Fitting a minibinder to a Crp/Fnr family regulator

Exposed strands pose a mixed chemical problem: their backbone needs hydrogen-bond partners, while oily and charged side chains lie next to one another. The site here, on a Crp/Fnr family transcriptional regulator from unclassified Bacteroidota, combined such strands with loops and a little helix.

The target sequence, possibly a single domain, was: MSLFQSLTDGQLDKINESRFEIRFGAGETLIKQGGPLTHIACLTKGLVKIHIENHGGDCFIMSVVRPMTLIIGPGFLRDNRHHYTVTALTESSACFIQVESFKKVLEENSQFALDMIAFLNKKIIRHYQNIGNLAHKHMQGKLAETLIYLSEDVFQSQEFKSNLSRQDLAELTGLTKESVIRVLKEWKEEGIVDSNSDYFKILNKDSLLKIGRNG

The starting minibinder, 91 residues long, was: GWTLISKNAQKSEEDNRLAANFIAEDPDGKYHNITIAAPPLSPENIAENEEFLERFEEIIDEFEERGVDPEVIEELRETLEEMREEVEEVR

In silico complex, binder last:
């Protein structure tokens, strides 16, 4: 994991000494919103979604993440509680590190602390994009930005198997499932995005980008 | 009663450790997360792995007292017995 590249061999050894792995089946919960934050997680295999539920029962998926990535929420060094839920989309594995051990390494290694700030800022930028899309974009723009995000940030490919249901896409975009289905059908007919089940192929990236920007 | 949302208890092939992660919802909708792990399973670490087994059994007993589904409790006890066998093979 590139984030850990700034650690000394001794610091890596200390983390690895107490680090342990847990496997999760598809649909299983790794981290639950509201629960106590006692460990930092690092996703090592599979695919997970990071999501929240408000008091009205509405669900929103903030991100989809692939290995290798650190899963560390804002409860760390604040209230020591989880502020989002992490759920496996496929069979997944995560390593867990005690929060005290992780904090100690941050205190001892200023370059690692700077790398961590940069990592967290990248997550903040994603959240700003989510806010802007929810507040200002119309239906096609929301879905276009989401497919661009999946293509460029998550899968790094214009052709990918997302492992996301239409309901998951609805929660990722803030749209209804019916709207997601309708827009994807239109884009298939127009030759912009080919889709079948959870498989996607971006056929006309320039059109999709324009829809995302203008929507 | 309490409901288990996540009940992952296993030996990791990568690090050769017994570990368990449980997430439970109580009747008030509050979440409880219990994560336990042992050092790598080896002759030098048998005592610590036995401590893990004792803690895991205590957690199962607590879940049973809190009204977790009996079928889930039976599954957890089977996993505990499999882990006991793993520790005995190293002894």
């Amino acid at each position: 994991m590139s984030l850990f590249q700034s650690l000394t061999d001794g610091q890596l050894d200390k983390i690895n000494e107490s680090r342990f792995e847990i496997r999760f089946g598809a649909g299983e919960t790794l981290i639950k919103q509201g629960g106590p934050l006692t460990h930092i997680a690092c996703l090592t295999k599979g695919l997970v979604k990071i999501h929240i539920e408000n008091h009205g029962g509405d669900c929103f998926i903030m991100s989809v993440v692939r290995p290798m990535t650190l899963i560390i929420g804002p409860g760390f060094l604040r209230d020591n509680r989880h502020h989002y839920t992490v759920t496996a989309l496929t069979e997944s594995s995560a390593c867990f590190i005690q929060v005290e051990s992780f904090k100690k390494v941050l205190e001892e290694n200023s370059q690692f602390a700077l790398d961590m700030i940069a990592f967290l800022n990248k997550k903040i930028i994603r959240h700003y994009q989510n806010i802007g899309n929810l507040a200002h974009k119309h239906m096609q723009g929301k879905l276009a930005e989401t497919l661009i995000y999946l293509s460029e940030d998550v899968f790094q490919s214009q052709e990918f198997k997302s492992n996301l249901s239409r309901q998951d896409l609805a929660e990722l975009t803030g749209l209804t499932k019916e709207s997601v289905i309708r827009v994807l059908k239109e884009w298939k007919e127009e030759g912009i995005v080919d889709s079948n089940s959870d498989y996607f192929k971006i056929l006309n990236k320039d059109s999709l980008l324009k829809i995302g920007r203008n929507g | 009663g309490w409901t288990l949302i996540s009940k992952n208890a296993q030996k990791s092939e990568e690090d050769n450790r017994l570990a368990a992660n449980f997430i439970a919802e109580d009747p008030d909708g509050k979440y409880h997360n219990i994560t336990i792990a042992a050092p790598p399973l080896s002759p030098e670490n048998i005592a610590e792995n036995e401590e893990f087994l004792e803690r895991f059994e205590e957690i199962i007993d607590e879940f049973e007292e809190r009204g977790v589904d009996p079928e889930v409790i039976e599954e957890l006890r089977e996993t505990l017995e499999e882990m006991r066998e793993e520790v005995e093979e190293v002894r």

All structures and outcomes here were computed, and none was measured. The binder met the target through three strands and a loop. Each design made one replacement in the baseline, meaning the best binder so far.

The first design made S6Q in the binder's first strand, where serine hydrogen-bonded to the backbone of target T29. After S6Q, the predicted affinity was lower. The model could not place this design reliably, although a longer side chain might overshoot a bond suited to serine.

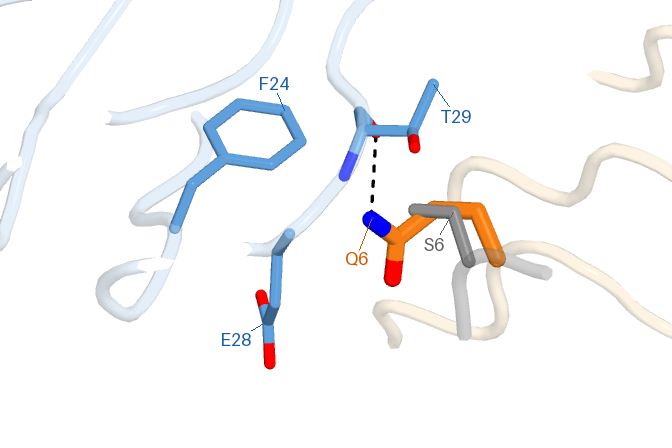
S6Q is shown with the old side chain gray, the new one orange, and target F24, E28 and T29 blue. These views use one predicted model apiece and draw its polar contacts as dashes; the text counts only contacts that most of the models share.

I23V shortened a second-strand residue that rested against target I31 and K32. The replacement was predicted to leave the binder attached less tightly. Valine kept only target K32, and binder I5 lost target T29, suggesting that isoleucine's extra carbon helped seat this region.

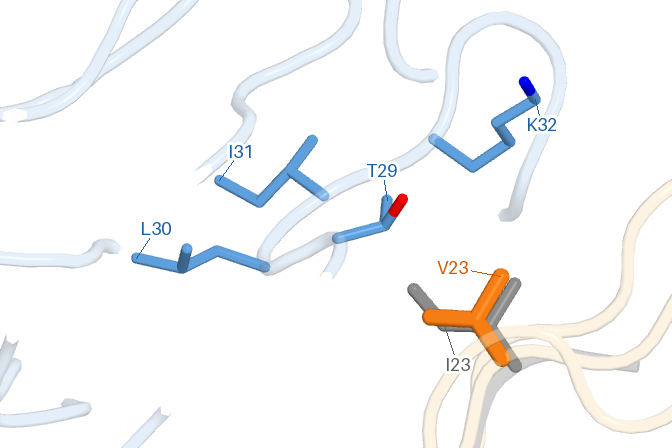
I23V is shown beside target T29, L30, I31 and K32.

A37V enlarged a third-strand alanine lying against target F20. With valine, the modelled binder gripped worse. That contact remained, but binder I5 lost target T29, and binder N8 lost its hydrogen bonds to target R23 and E28. The added bulk may have shifted the sheet.

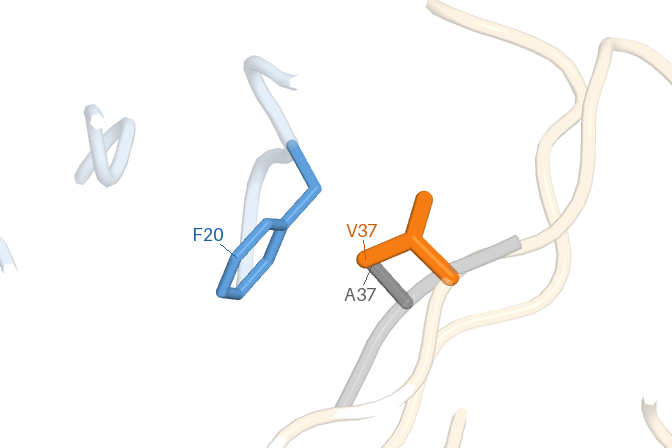
A37V is shown beside target F20.

I23N put a polar amide where isoleucine touched target I31 and K32. Afterward, the computed affinity was lower. Asparagine only grazed target T29, L30 and K32. Binder I5 gained target K32, and binder E14 gained packing with target E21 and a salt bridge to target K45, apparently too little to offset the lost hydrophobic fit.

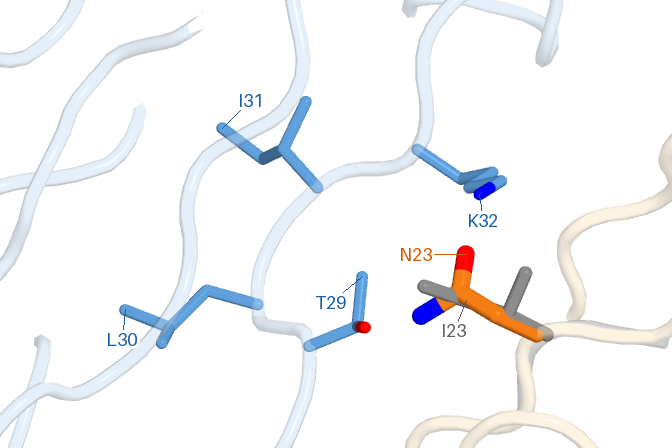
I23N appears with target T29, L30, I31 and K32.

S12Y replaced a first-strand serine that hydrogen-bonded to target E21. The binder was expected to hold far less tightly. No dependable bound arrangement emerged, so crowding by the large ring was only a possible explanation.

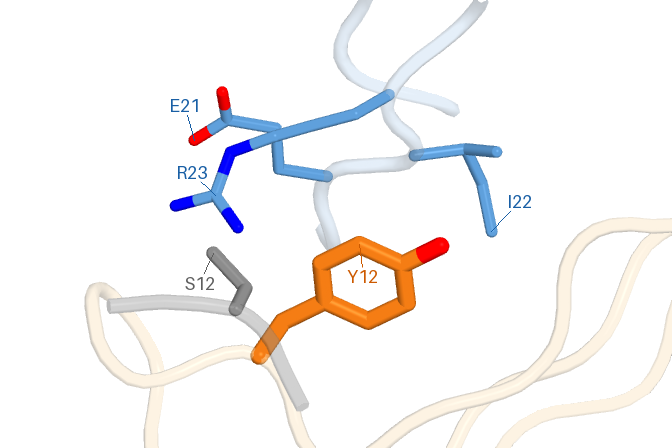
S12Y appears with target E21, I22 and R23.

E13T changed a loop glutamate that just brushed target R23. With threonine, the predicted grip was about the same. The contact stayed marginal, suggesting that this position contributed little, and the replacement was not kept.

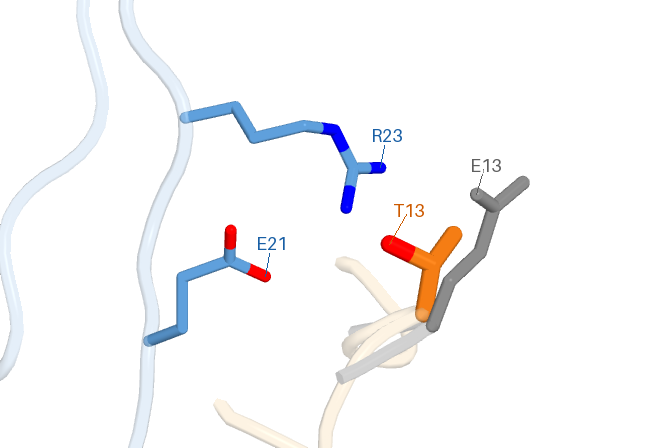
E13T is shown near target E21 and R23.

Y31E exchanged a third-strand tyrosine, which leaned on target K32, for an acid. After Y31E, the predicted affinity was far lower. The binder's placement became uncertain. An opposite charge was presumably no substitute for a ring lying along the lysine's hydrocarbon stem.

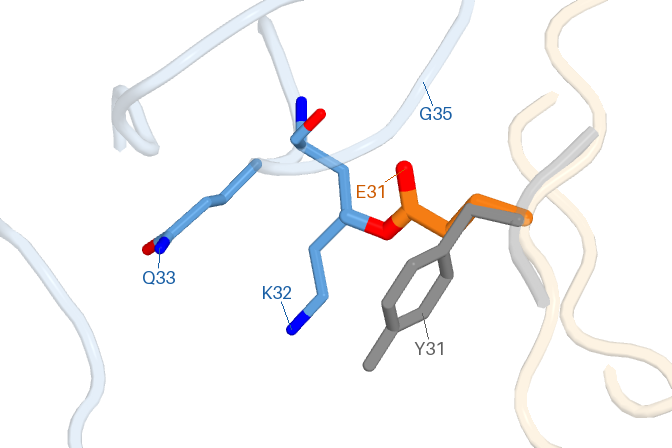
Y31E is shown near target K32, Q33 and G35.

I36Y, still on the starting sequence, altered a third-strand residue with no consistent target contact. It was predicted to leave the binder bound more tightly, and this design became the baseline. Tyrosine itself only skimmed target F20, but binder A19 now met target I22, while binder E14 touched target E21 and formed a salt bridge with target K45. The benefit may have been indirect, through the seating of the sheet.

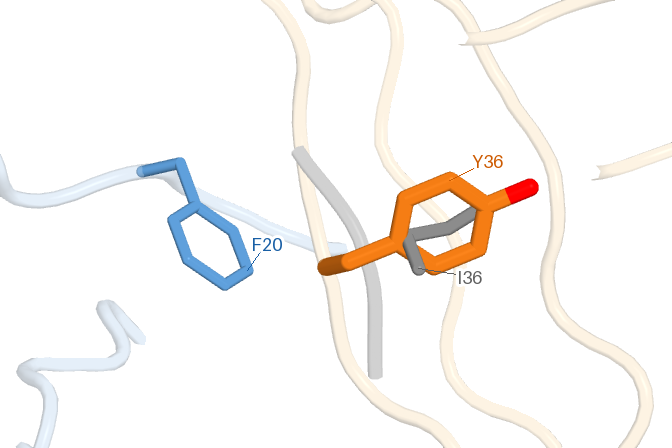
I36Y appears with target F20.

N21L replaced a second-strand asparagine in faint contact with target I22, F24, T29 and L30. With leucine, the modelled binder gripped better, so N21L joined I36Y in the baseline. Leucine nestled against target I22, F24 and F96, an oily patch that probably suited it better than an amide, which is costly to remove from water. Binder N33 also gained a hydrogen bond to the backbone of target P36, while binder T35 lost contact with target F96.

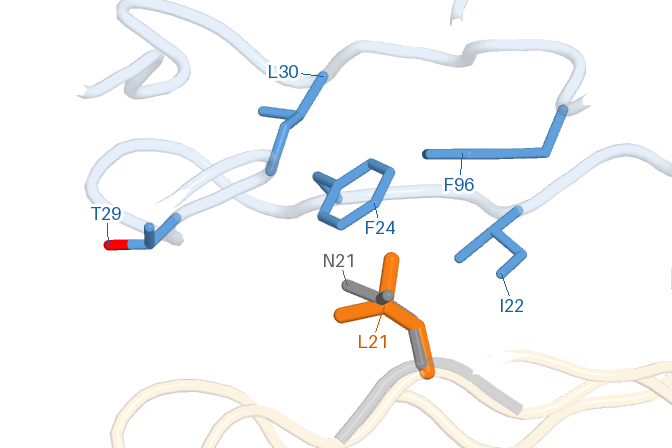
N21L is shown among target I22, F24, T29, L30 and F96.

Y31D replaced the tyrosine that now lay against target K32 and G34. After Y31D, the computed affinity was lower. Aspartate kept only target K32, binder I23 lost target I31, and binder N33 lost its new hydrogen bond. Both acids tried here pointed to a need for the ring's broad surface.

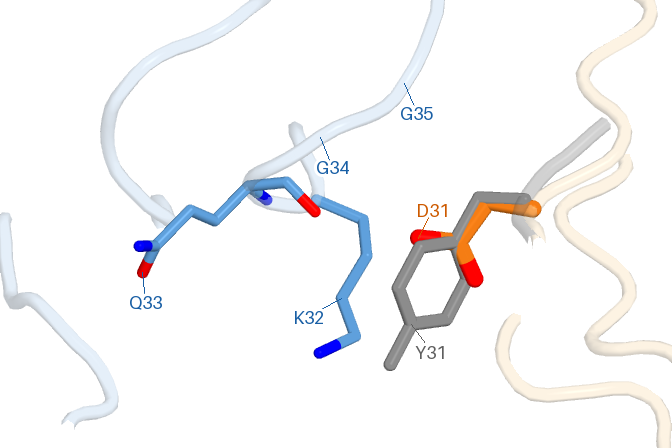
Y31D appears with target K32, Q33, G34 and G35.

Q10W changed a first-strand glutamine that touched target I22 and R23 and hydrogen-bonded to the latter's backbone. The design was expected to bind far less tightly. Tryptophan spread across target E21, I22 and R23 without that bond, while binder E14 and I23 lost packing with target E21 and I31, respectively. Extra surface apparently could not replace a well-placed polar group.

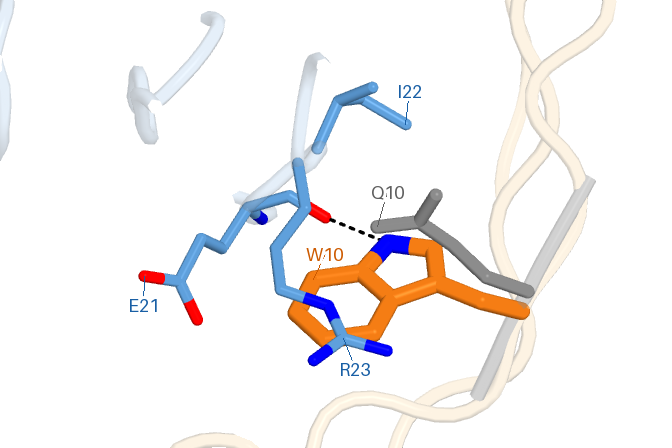
Q10W is shown beside target E21, I22 and R23.

S6V removed the hydroxyl from the serine bonded to the backbone of target T29. With valine, the predicted grip was far worse. Valine touched that threonine without bonding to it, and binder I5 lost contact there. Binder N8 and S12 also lost hydrogen bonds to target E28 and E21, respectively. Together with S6Q, this suggested that a short polar side chain anchored the strand.

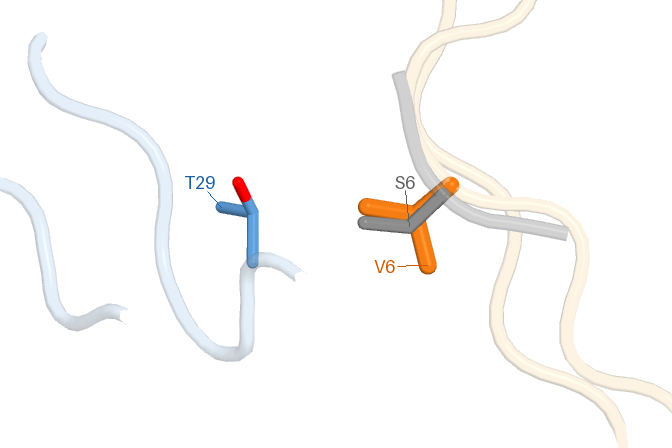
S6V is shown beside target T29.

E14L replaced a loop glutamate that paired with target K45 but also pressed against the like-charged target E21. After E14L, the predicted affinity was about the same, and the baseline stood. Leucine kept the packing with target E21. Losing an attraction and a repulsion together may have balanced out.

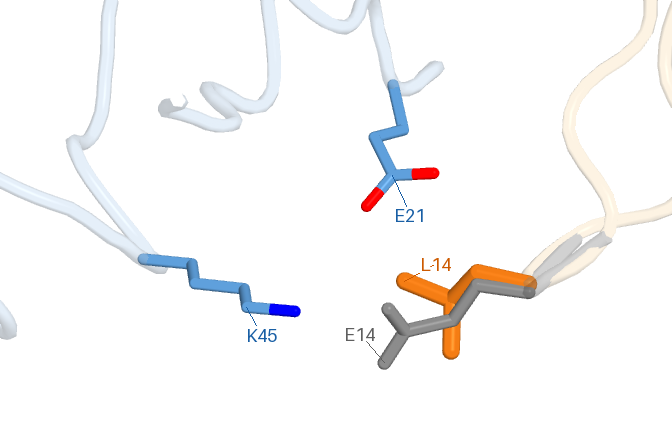
E14L appears with target E21 and K45.

N33L altered the third-strand asparagine that touched target P36 and hydrogen-bonded to its backbone. In the prediction, it left the binder holding far less tightly. Leucine preserved the contact but could not make the bond, which probably mattered, since the two side chains are similar in shape.

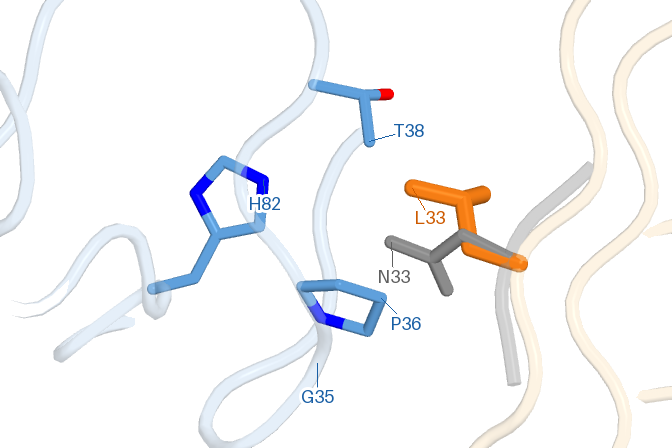
N33L is shown near target G35, P36, T38 and H82.

D15N neutralized a loop aspartate that hydrogen-bonded to the backbone of target E21. With asparagine, the modelled binder gripped worse. The bond moved to the backbone of target R19, and binder E14 switched its salt bridge from target K45 to that arginine. The loop seemed to have settled into a less favorable position.

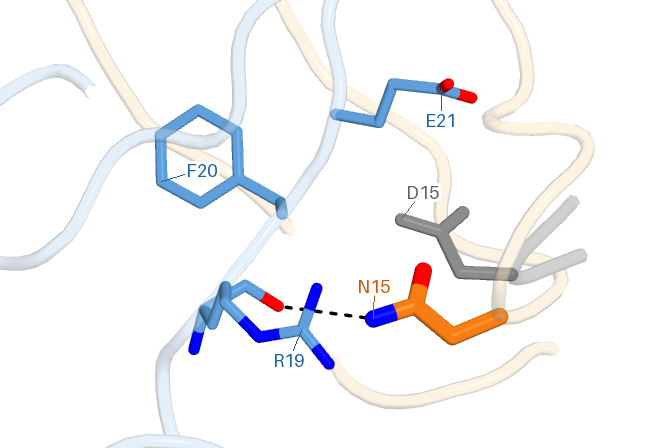
D15N appears with target R19, F20 and E21.

R17Y replaced a second-strand arginine that lay on target F20 and hydrogen-bonded to the backbone of target E17 and R19. Afterward, the computed affinity was lower. Tyrosine kept target F20 but bonded to the backbone of target E21 instead, while binder S12 and D15 lost their hydrogen bonds to that glutamate and binder E14 lost its packing there. The ring may have displaced its neighbors.

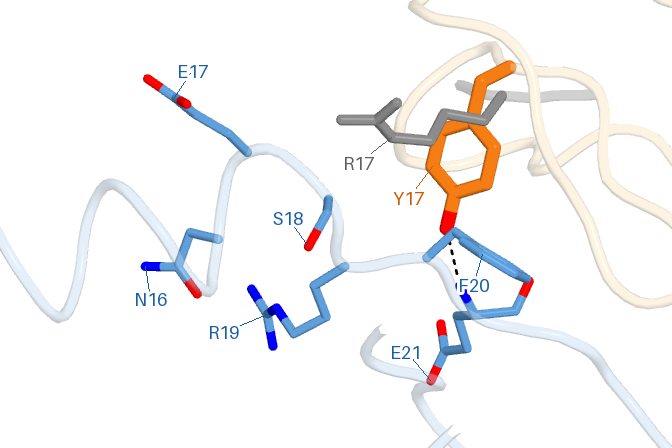
R17Y is shown along target residues N16 through E21.

T35I changed a third-strand threonine resting on target F20 and H39. The binder was predicted to hold about as tightly as before, and the replacement was not adopted. Isoleucine kept both contacts, although binder I23 lost target I31. A branched shape probably mattered more here than the hydroxyl.

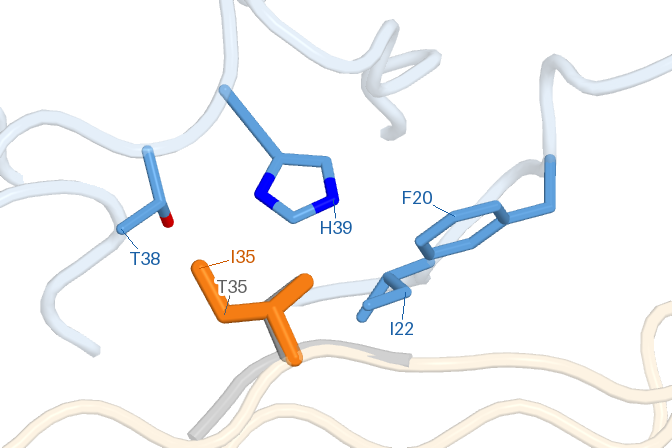
T35I appears with target F20, I22, T38 and H39.

The best design overall was I36Y+N21L, with a confidently modelled interface and far better predicted binding than the start. Its sequence was: GWTLISKNAQKSEEDNRLAALFIAEDPDGKYHNITYAAPPLSPENIAENEEFLERFEEIIDEFEERGVDPEVIEELRETLEEMREEVEEVR

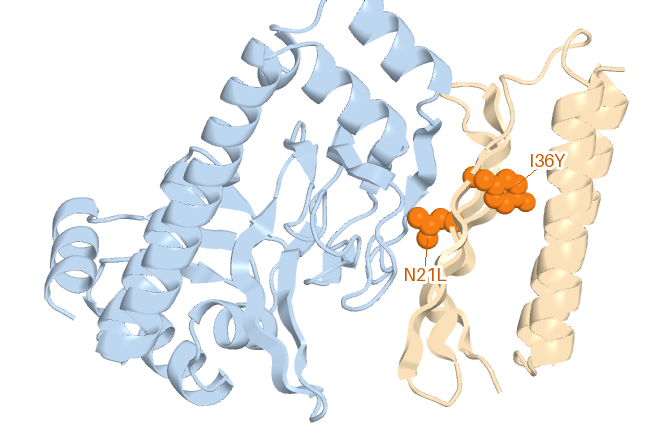
The final complex is shown with the target pale blue, the binder pale orange, and the I36Y+N21L side chains as orange spheres.

The predictions favored a binder that combined fitted hydrophobic contacts with precise hydrogen bonds. For packing, they preferred leucine at binder position 21 against target I22, F24 and F96, isoleucine at 23 against target I31 and K32, and tyrosine at 31 against target K32 and G34. Near target F20, they favored a small alanine at binder position 37 and tyrosine at 36, whose own slight contact did not explain its benefit.

For hydrogen bonding, they favored keeping binder S6, Q10, D15, R17 and N33, all of which reached the target backbone, along with the small S12 beside target E21. Binder N8 also bonded across the interface but was never varied. Binder positions 13, 14 and 35 tolerated the replacements tried. The changes to avoid were enlarging snug small residues, shortening binder I23 or making it polar, exchanging binder Y31 for an acid, and trading a backbone hydrogen bond for hydrophobic bulk.